Shaping a nanobody against a BolA family regulator

The surface this nanobody covers is a stretch of beta sheet with exposed backbone, flanked by helices, one of which presents a tryptophan. It belongs to a BolA family transcriptional regulator from Gammaproteobacteria.

The target sequence, possibly one domain of the protein: MLSETVKRRIQEALPDAAITIKGEGCSLEALVISEAFAGKSRIQQHRMVMERVKDLIASGELHALSVTTYTPEDWAGRGRE

The starting nanobody: EVQLVESGGGVVQPGGSLRLSCAASGFTVSDYLMSWVRQAPGKGPEWVSSIASDNGVTLYADSVKGRFTISRDNSKNTLYLQMNSLRPEDTALYYCARDDFSGYYSTDFYSSQGTLVTVSS

Predicted complex (target, then binder):
């Protein structure tokens, strides 16, 4: 399953990450929550995830991956506005 | 017809334990990021804990870390919150929620009534 491959690739790079993937086929959305994102820009956080699947995108196996990232602290503070 | 029904609340002495349950219907709990949220009297909602769908990693608010444990039983389609070493400040109405990627509770937040936990001597 492509989603299982994407999850595994992310988890290898970010072993403590909470990972949720939705979608079917070759266009997926990923939510990744990890302490490793602390102190990094949004672009850097997305790159950390996308680096893990760039070969799948280049080969055409994965058509699209939309990535949403949080630190655990940012996750805890969401919805307070 | 998505439904979440919380149970297991009650009155307990400080230092006591309770186990909350959240029975889900209309969707599969393990397919979603699931959360517990609480609201104390006169306060806004406070996130307590989450469990990720794909790898089951758990996350906790600092105020409950080491005392509370989130879990799920996929065969019963049920989410749990085991609460130990309860303190008066844990007194609140507890809700389970199905989270989404938007960072807001309201879009996919389904809760019937919540379950009340009162920690008082």
């Amino acid at each position: 399953m492509l989603s299982e491959t994407v999850k595994r690739r992310i988890q290898e790079a970010l072993p403590d990450a909470a990972i949720t993937i939705k979608g079917e086929g070759c266009s997926l959305e990923a939510l990744v929550i990890s302490e490793a994102f602390a102190g990094k820009s949004r672009i850097q956080q997305h790159r950390m995830v996308m680096e893990r699947v760039k070969d799948l995108i280049a080969s055409g196996e994965l058509h699209a991956l939309s990535v949403t990232t949080y630190t655990p602290e940012d996750w805890a503070g969401r919805g307070r506005e | 017809e998505v439904q979440l029904v919380e149970s297991g609340g009650g009155v307990v002495q400080p230092g006591g334990s309770l186990r909350l349950s959240c029975a889900a219907s209309g969707f599969t709990v393990s397919d979603y990021l699931m959360s517990w949220v609480r609201q104390a009297p006169g306060k806004g909602p406070e996130w307590v804990s989450s469990i990720a769908s794909d790898n089951g990693v758990t996350l906790y608010a600092d105020s409950v870390k080491g005392r509370f444990t989130i879990s799920r039983d996929n065969s019963k389609n049920t989410l749990y919150l085991q609460m130990n070493s309860l303190r008066p400040e844990d007194t609140a109405l507890y809700y389970c929620a199905r989270d989404d990627f938007s960072g807001y509770y309201s879009t996919d937040f389904y809760s019937s009534q919540g379950t009340l936990v009162t920690v008082s001597s």

All structures here are predicted, and every binding outcome is computed from them rather than measured. Numbering is sequential along each chain and follows no antibody scheme. Each mutant is made from the current lead, the best nanobody so far, whose binding loops are called CDR1, CDR2 and CDR3.

Assuming Leu33→Thr + Ala52→Gly + Asp54→Ser were built, would it be expected to beat the starting design at binding the target? Leu33 in CDR1 rests on target Trp75. In CDR2, Ala52 touches target Ala18, while Asp54 lies against target Lys7 and the strand from Ile19 to Ile21, hydrogen bonding to its backbone.

Probably not; it is predicted to fall short. No reliable bound arrangement emerges. Shrinking three contacting side chains may remove too much packing, but no single edit can be blamed.

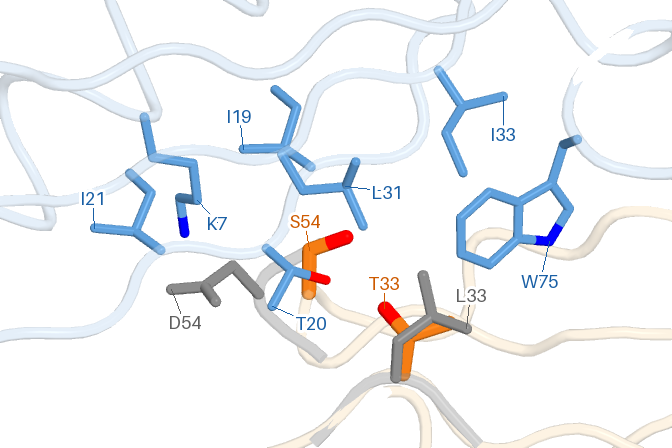
Asp54→Ser and Leu33→Thr are laid onto the earlier pose near target Ile19 and Trp75, with old side chains gray, new ones orange and target residues blue. Throughout, dashed lines are the polar contacts of just the one model drawn; some don't hold up in repeat predictions, and the text doesn't count them.

Is Tyr32→Glu + Asp54→Ser + Asp100→Asn a help, a hindrance, or neither? Tyr32 in CDR1 has no consistent contact, Asp54 bonds to the target strand, and Asp100 in CDR3 only grazes target Trp75.

A help, by prediction, and all three edits enter the current lead. Glu32 forms a salt bridge with target Lys22, Ser54 preserves the bonds to the strand, and Asn100 still grazes the tryptophan. The new charge pair is a plausible cause, though it is not tested alone.

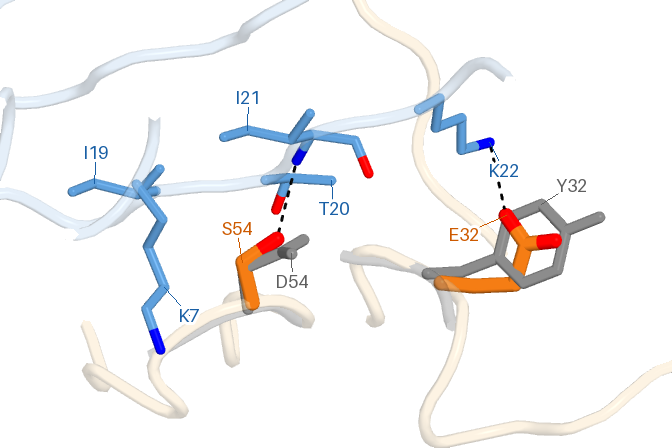
Asp54→Ser and Tyr32→Glu appear with target Lys7, Ile19, Ile21 and Lys22.

Could Asn55→Met + Asn100→Trp cost the binder some of its predicted grip? Asn55 in CDR2 hydrogen bonds to the backbone of target Ala17 and Ile19, while Asn100 just brushes target Trp75.

Yes, the modelled grip loosens. Met55 touches only target Gln11. Trp100 spreads over target Thr20, Lys22 and Glu29 to Leu31, but binder Ser53 and Ser54 each lose a hydrogen bond, and binder Phe101 leaves target Thr20. The added packing apparently cannot repay the disruption along the strand.

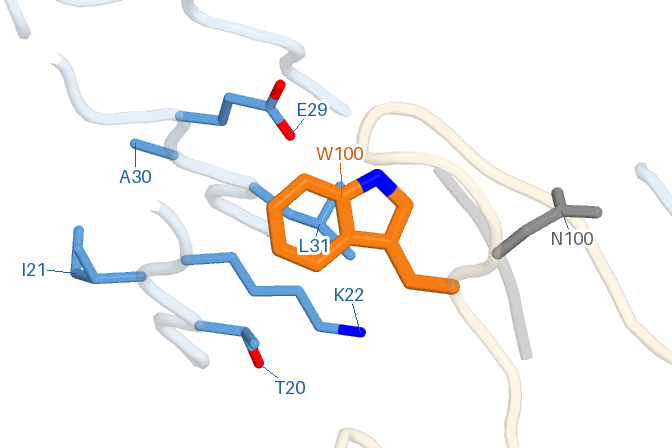
Asn100→Trp is shown beside target Thr20, Lys22, Glu29 and Leu31.

Is the nanobody predicted to bind better or worse after Ser50→Leu + Asn55→Asp? Ser50, at the base of CDR2, hydrogen bonds to target Trp75, and Asn55 bonds to the target backbone.

Far worse, the prediction says, with no dependable placement on the target. Leucine lacks serine's hydroxyl, and aspartate cannot donate hydrogen bonds as asparagine's amide does. Either loss could be responsible.

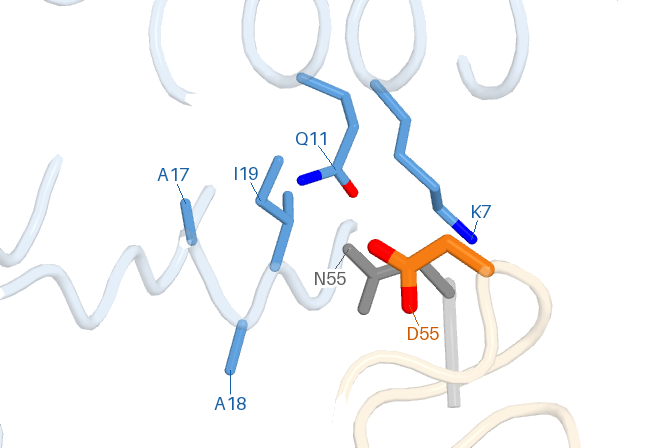
Asn55→Asp is drawn with target Gln11, Ala17 and Ile19.

If Ser53→Lys were built, would it outdo the current lead? Ser53 sits in CDR2, where its backbone hydrogen bonds to target Thr20.

Probably not; it is expected to fall far short, and its position on the target becomes uncertain. Because the bond uses the main chain, the loop must approach closely, perhaps leaving no room for a long, charged side chain.

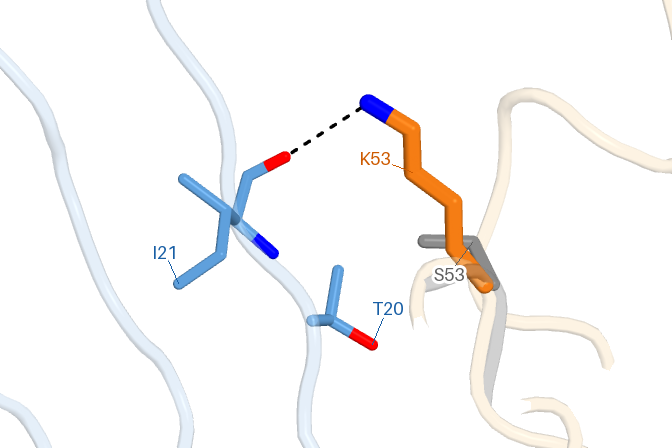
Ser53→Lys appears beside target Thr20 and Ile21.

What is the verdict on Ser54→Ile: help, hindrance, or neither? Ser54 touches target Lys7 and bonds to the backbone of target Ile19 and Ile21.

A large hindrance to predicted binding. No convincing complex forms in the model. Aspartate and serine both fit here, which suggests that this turn suits a compact polar residue better than a branched hydrophobic one.

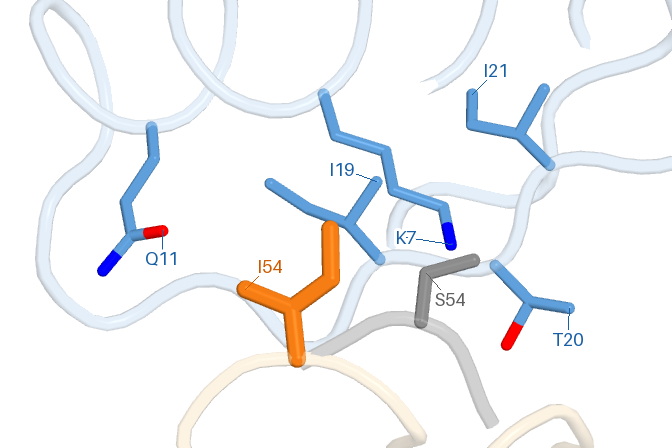
Ser54→Ile is shown with target Lys7, Ile19 and Ile21.

Might Asn100→Gly weaken the binder's modelled hold? Asn100 makes only glancing contact with target Trp75.

No, the computed hold tightens, and Gly100 joins the current lead. It merely skims target Leu31, Trp75 and Arg78, so contacts do not explain the gain. Glycine may let CDR3 settle more comfortably.

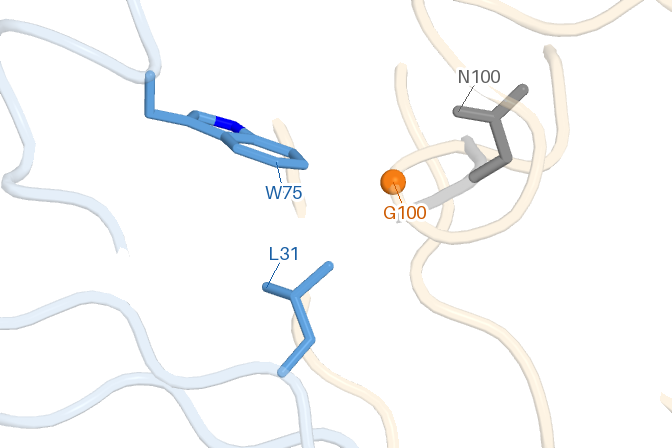
Asn100→Gly is drawn near target Leu31 and Trp75.

Is computed binding better or worse after Ser54→His + Leu59→Ile? Ser54 bonds to the target strand, while Leu59, at the far end of CDR2, leans on target Ile33 and Pro72.

Much worse, as modelled. His54 keeps its contact with target Lys7 but loses both strand bonds, and Ile59 touches target Ile33 and Trp75. Binder Ser53 switches its hydrogen bond from target Thr20 to Ile19, and binder Leu33 leaves target Leu31. The histidine ring may displace the loop, although Ile59 could share the blame.

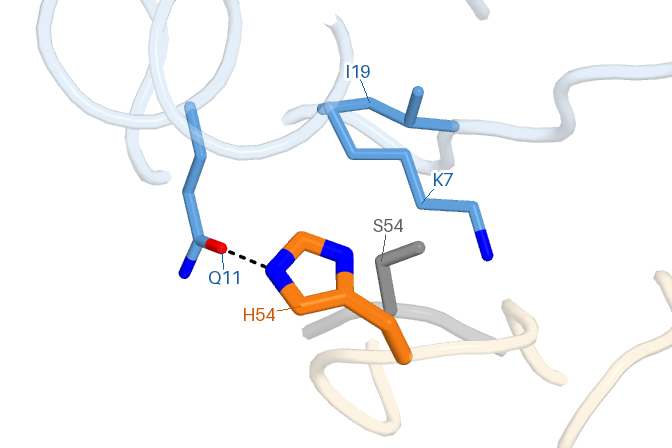
Ser54→His appears near target Lys7, Gln11 and Ile19, with the old binder laid onto the new pose.

Would a Ser102→Arg mutant beat the current lead? Ser102 lies in CDR3 and has no regular partner on the target.

Probably not; predicted binding falls far behind. Arg102 finds no lasting partner either, so the contacts leave this result unexplained. An effect on loop shape or charge is possible.

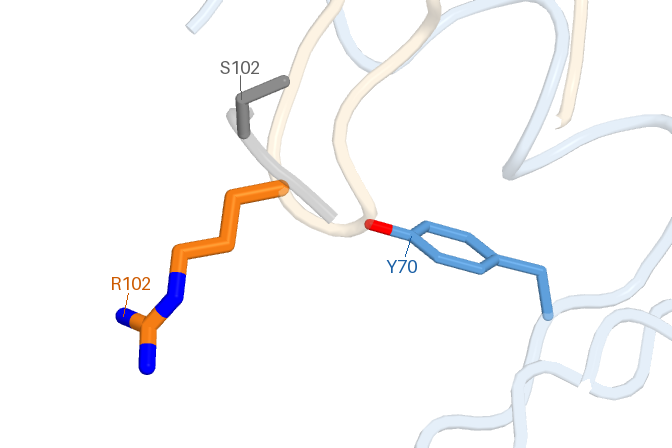
Ser102→Arg is shown with target Tyr70, the old binder overlaid on the new pose.

Does Leu59→Phe help, hinder, or do neither? Leu59 fits against the hydrophobic side chains of target Ile33 and Pro72.

It hinders, according to the prediction. Phe59 retains target Ile33 and reaches Ala18 and Trp75, but gives up Pro72. A flat, rigid ring may match this patch less well than leucine, even while touching more of it.

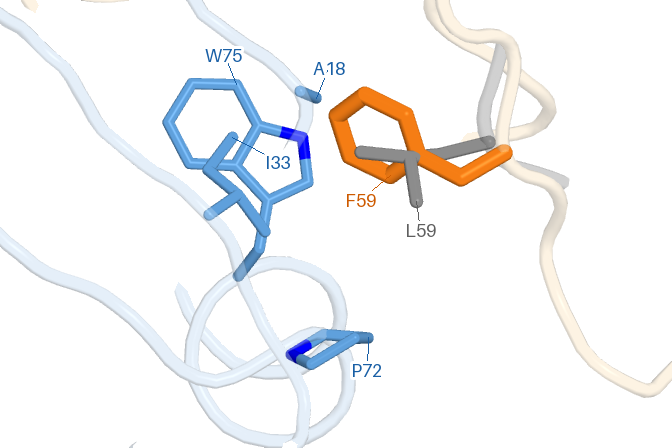
Leu59→Phe is drawn among target Ala18, Ile33, Pro72 and Trp75.

Could Asn55→Tyr cost the nanobody some of its computed grip? In the current lead, Asn55 hydrogen bonds to target Gln11 and to the backbone of target Ala17 and Ile19.

Yes, the grip is expected to loosen. Tyr55 rests on target Gln11 without those bonds. Binder Ser53 gains a bond to target Ile19, but binder Leu33 and Ala52 lose some packing. Together with the methionine and aspartate mutants, this suggests that the site favors a small amide able to both donate and accept hydrogen bonds.

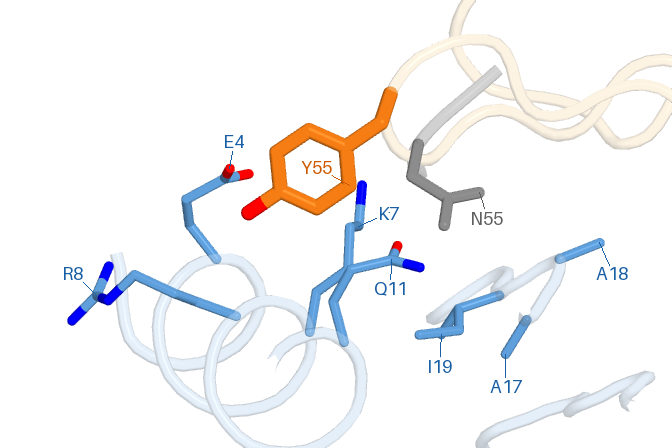
Asn55→Tyr appears with target Lys7, Gln11, Ala17 and Ile19.

Would the binder be expected to do better or worse with Leu33→Met? Leu33 nestles among target Thr20, Leu31 and Trp75.

Neither; predicted binding is similar, so the current lead keeps leucine. Met33 reaches the same partners, and binder Ser53 adds packing against target Thr20. A flexible hydrophobic chain of similar size seems to do the same job.

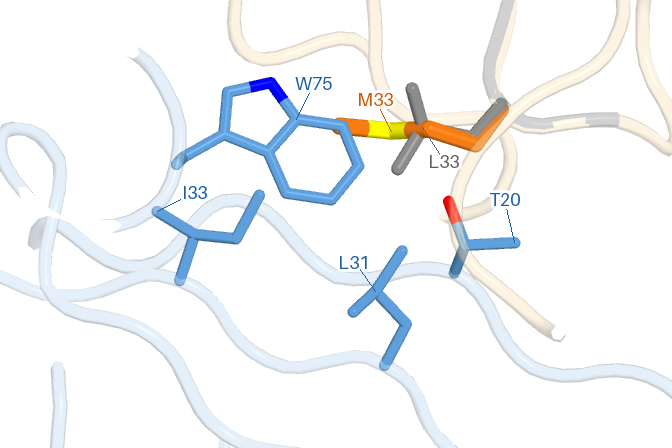
Leu33→Met is shown against target Thr20, Leu31 and Trp75.

Supposing Leu33→Val + Ser53→Met were made, would it surpass the current lead? Leu33 spans the target's sheet and Trp75, and the backbone of binder Ser53 bonds to target Thr20.

Probably not; it is computed to fall far short, with no trustworthy binding position. Valine may be too short to span the patch, and methionine may crowd the strand as lysine seemed to. Their effects cannot be separated here.

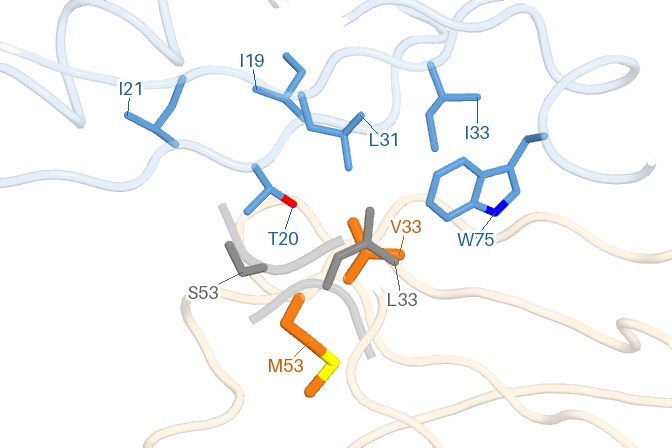
Leu33→Val and Ser53→Met are drawn with target Thr20, Leu31 and Trp75.

Should Ser50→Ile + Phe101→Tyr count as a help, a hindrance, or neither? Ser50 bonds to target Trp75, while Phe101 in CDR3 lies across target Thr20, Lys22, Glu29 and Leu31.

A severe hindrance in the prediction, which cannot place the binder with confidence. Isoleucine removes a hydroxyl and adds bulk, while tyrosine adds a hydroxyl to a closely packed ring. Both mutants that replace Ser50 fare badly, but each carries another edit.

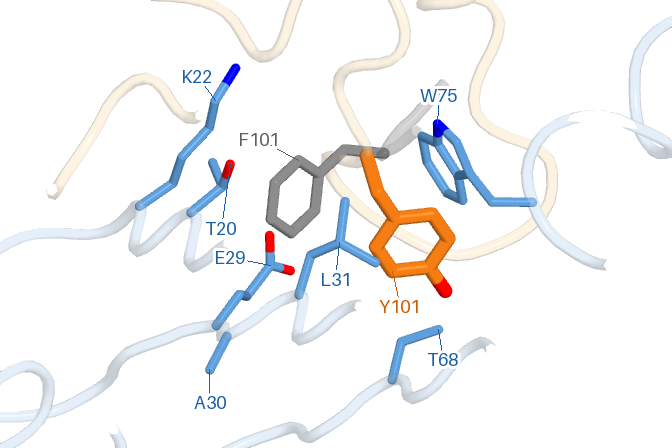
Phe101→Tyr appears beside target Thr20, Lys22, Glu29 and Leu31.

Could Leu33→Ser reduce the binder's modelled hold? The leucine contacts target Thr20, Leu31 and Trp75.

Yes, the predicted hold weakens sharply, and no clear bound arrangement remains. This lone edit supports what the threonine and valine mutants suggest: the position probably needs the hydrophobic reach of leucine or methionine.

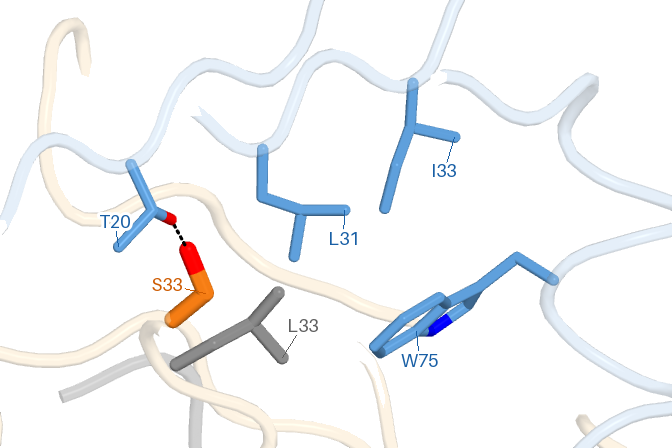
Leu33→Ser is shown with target Thr20, Leu31, Ile33 and Trp75.

Would computed binding be better or worse after Ser53→Gly + Phe109→Tyr? Ser53 bonds through its backbone to target Thr20, and Phe109, at the end of CDR3, has no persistent target contact.

Better, by prediction, and both edits are kept. Gly53 retains the backbone bond, while Tyr109 also makes no lasting contact. Glycine may ease the loop's close approach, but the contacts do not show which edit helps.

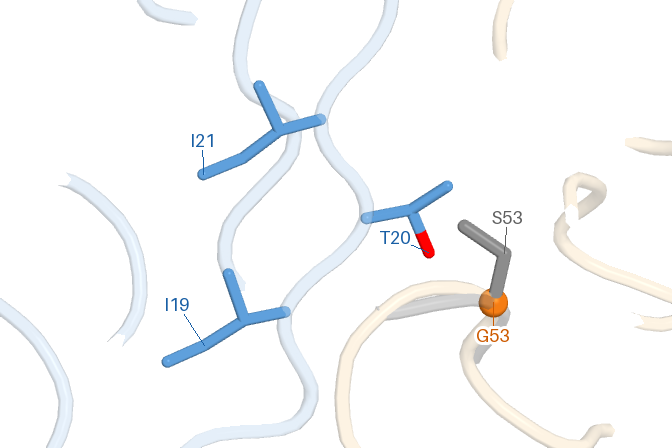
Ser53→Gly is drawn beside target Ile19, Thr20 and Ile21.

The best design overall carries Tyr32→Glu + Ser53→Gly + Asp54→Ser + Asp100→Gly + Phe109→Tyr. It is predicted to bind far better than the starting nanobody, with a confidently modelled interface.

Its sequence: EVQLVESGGGVVQPGGSLRLSCAASGFTVSDELMSWVRQAPGKGPEWVSSIAGSNGVTLYADSVKGRFTISRDNSKNTLYLQMNSLRPEDTALYYCARDGFSGYYSTDYYSSQGTLVTVSS

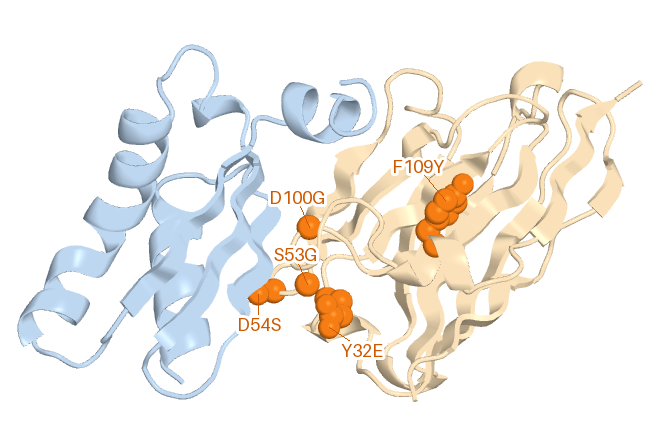
The whole final complex shows the target in pale blue and the binder in pale orange, with side chains that differ from the start as orange spheres.

What does this target want from a binder? The predictions favor a compact CDR2 that hydrogen bonds along target Ala17 to Ile21. In the binder, that means glycine or serine at 53, a small polar residue at 54 and asparagine at 55, with Ala52 and Val57 packed alongside.

Around target Trp75, they favor leucine or methionine at binder position 33, supported by the binder's Trp47 ring, Ser50 hydroxyl and nearby Leu59. Binder Phe101 covers the sheet. Acidic binder residues meet the target's positive charges, Glu32 pairing with Lys22 and Asp99 with Arg78, though neither pair is tested in isolation. Glycine is preferred at binder position 100.

The predictions argue against bulk at binder positions 53 to 55, short side chains at 33, phenylalanine at 59, arginine at 102 and, less certainly, hydrophobic replacements at 50. They favor preserving the hydrogen bonds to the target's strand over adding contacts with larger side chains.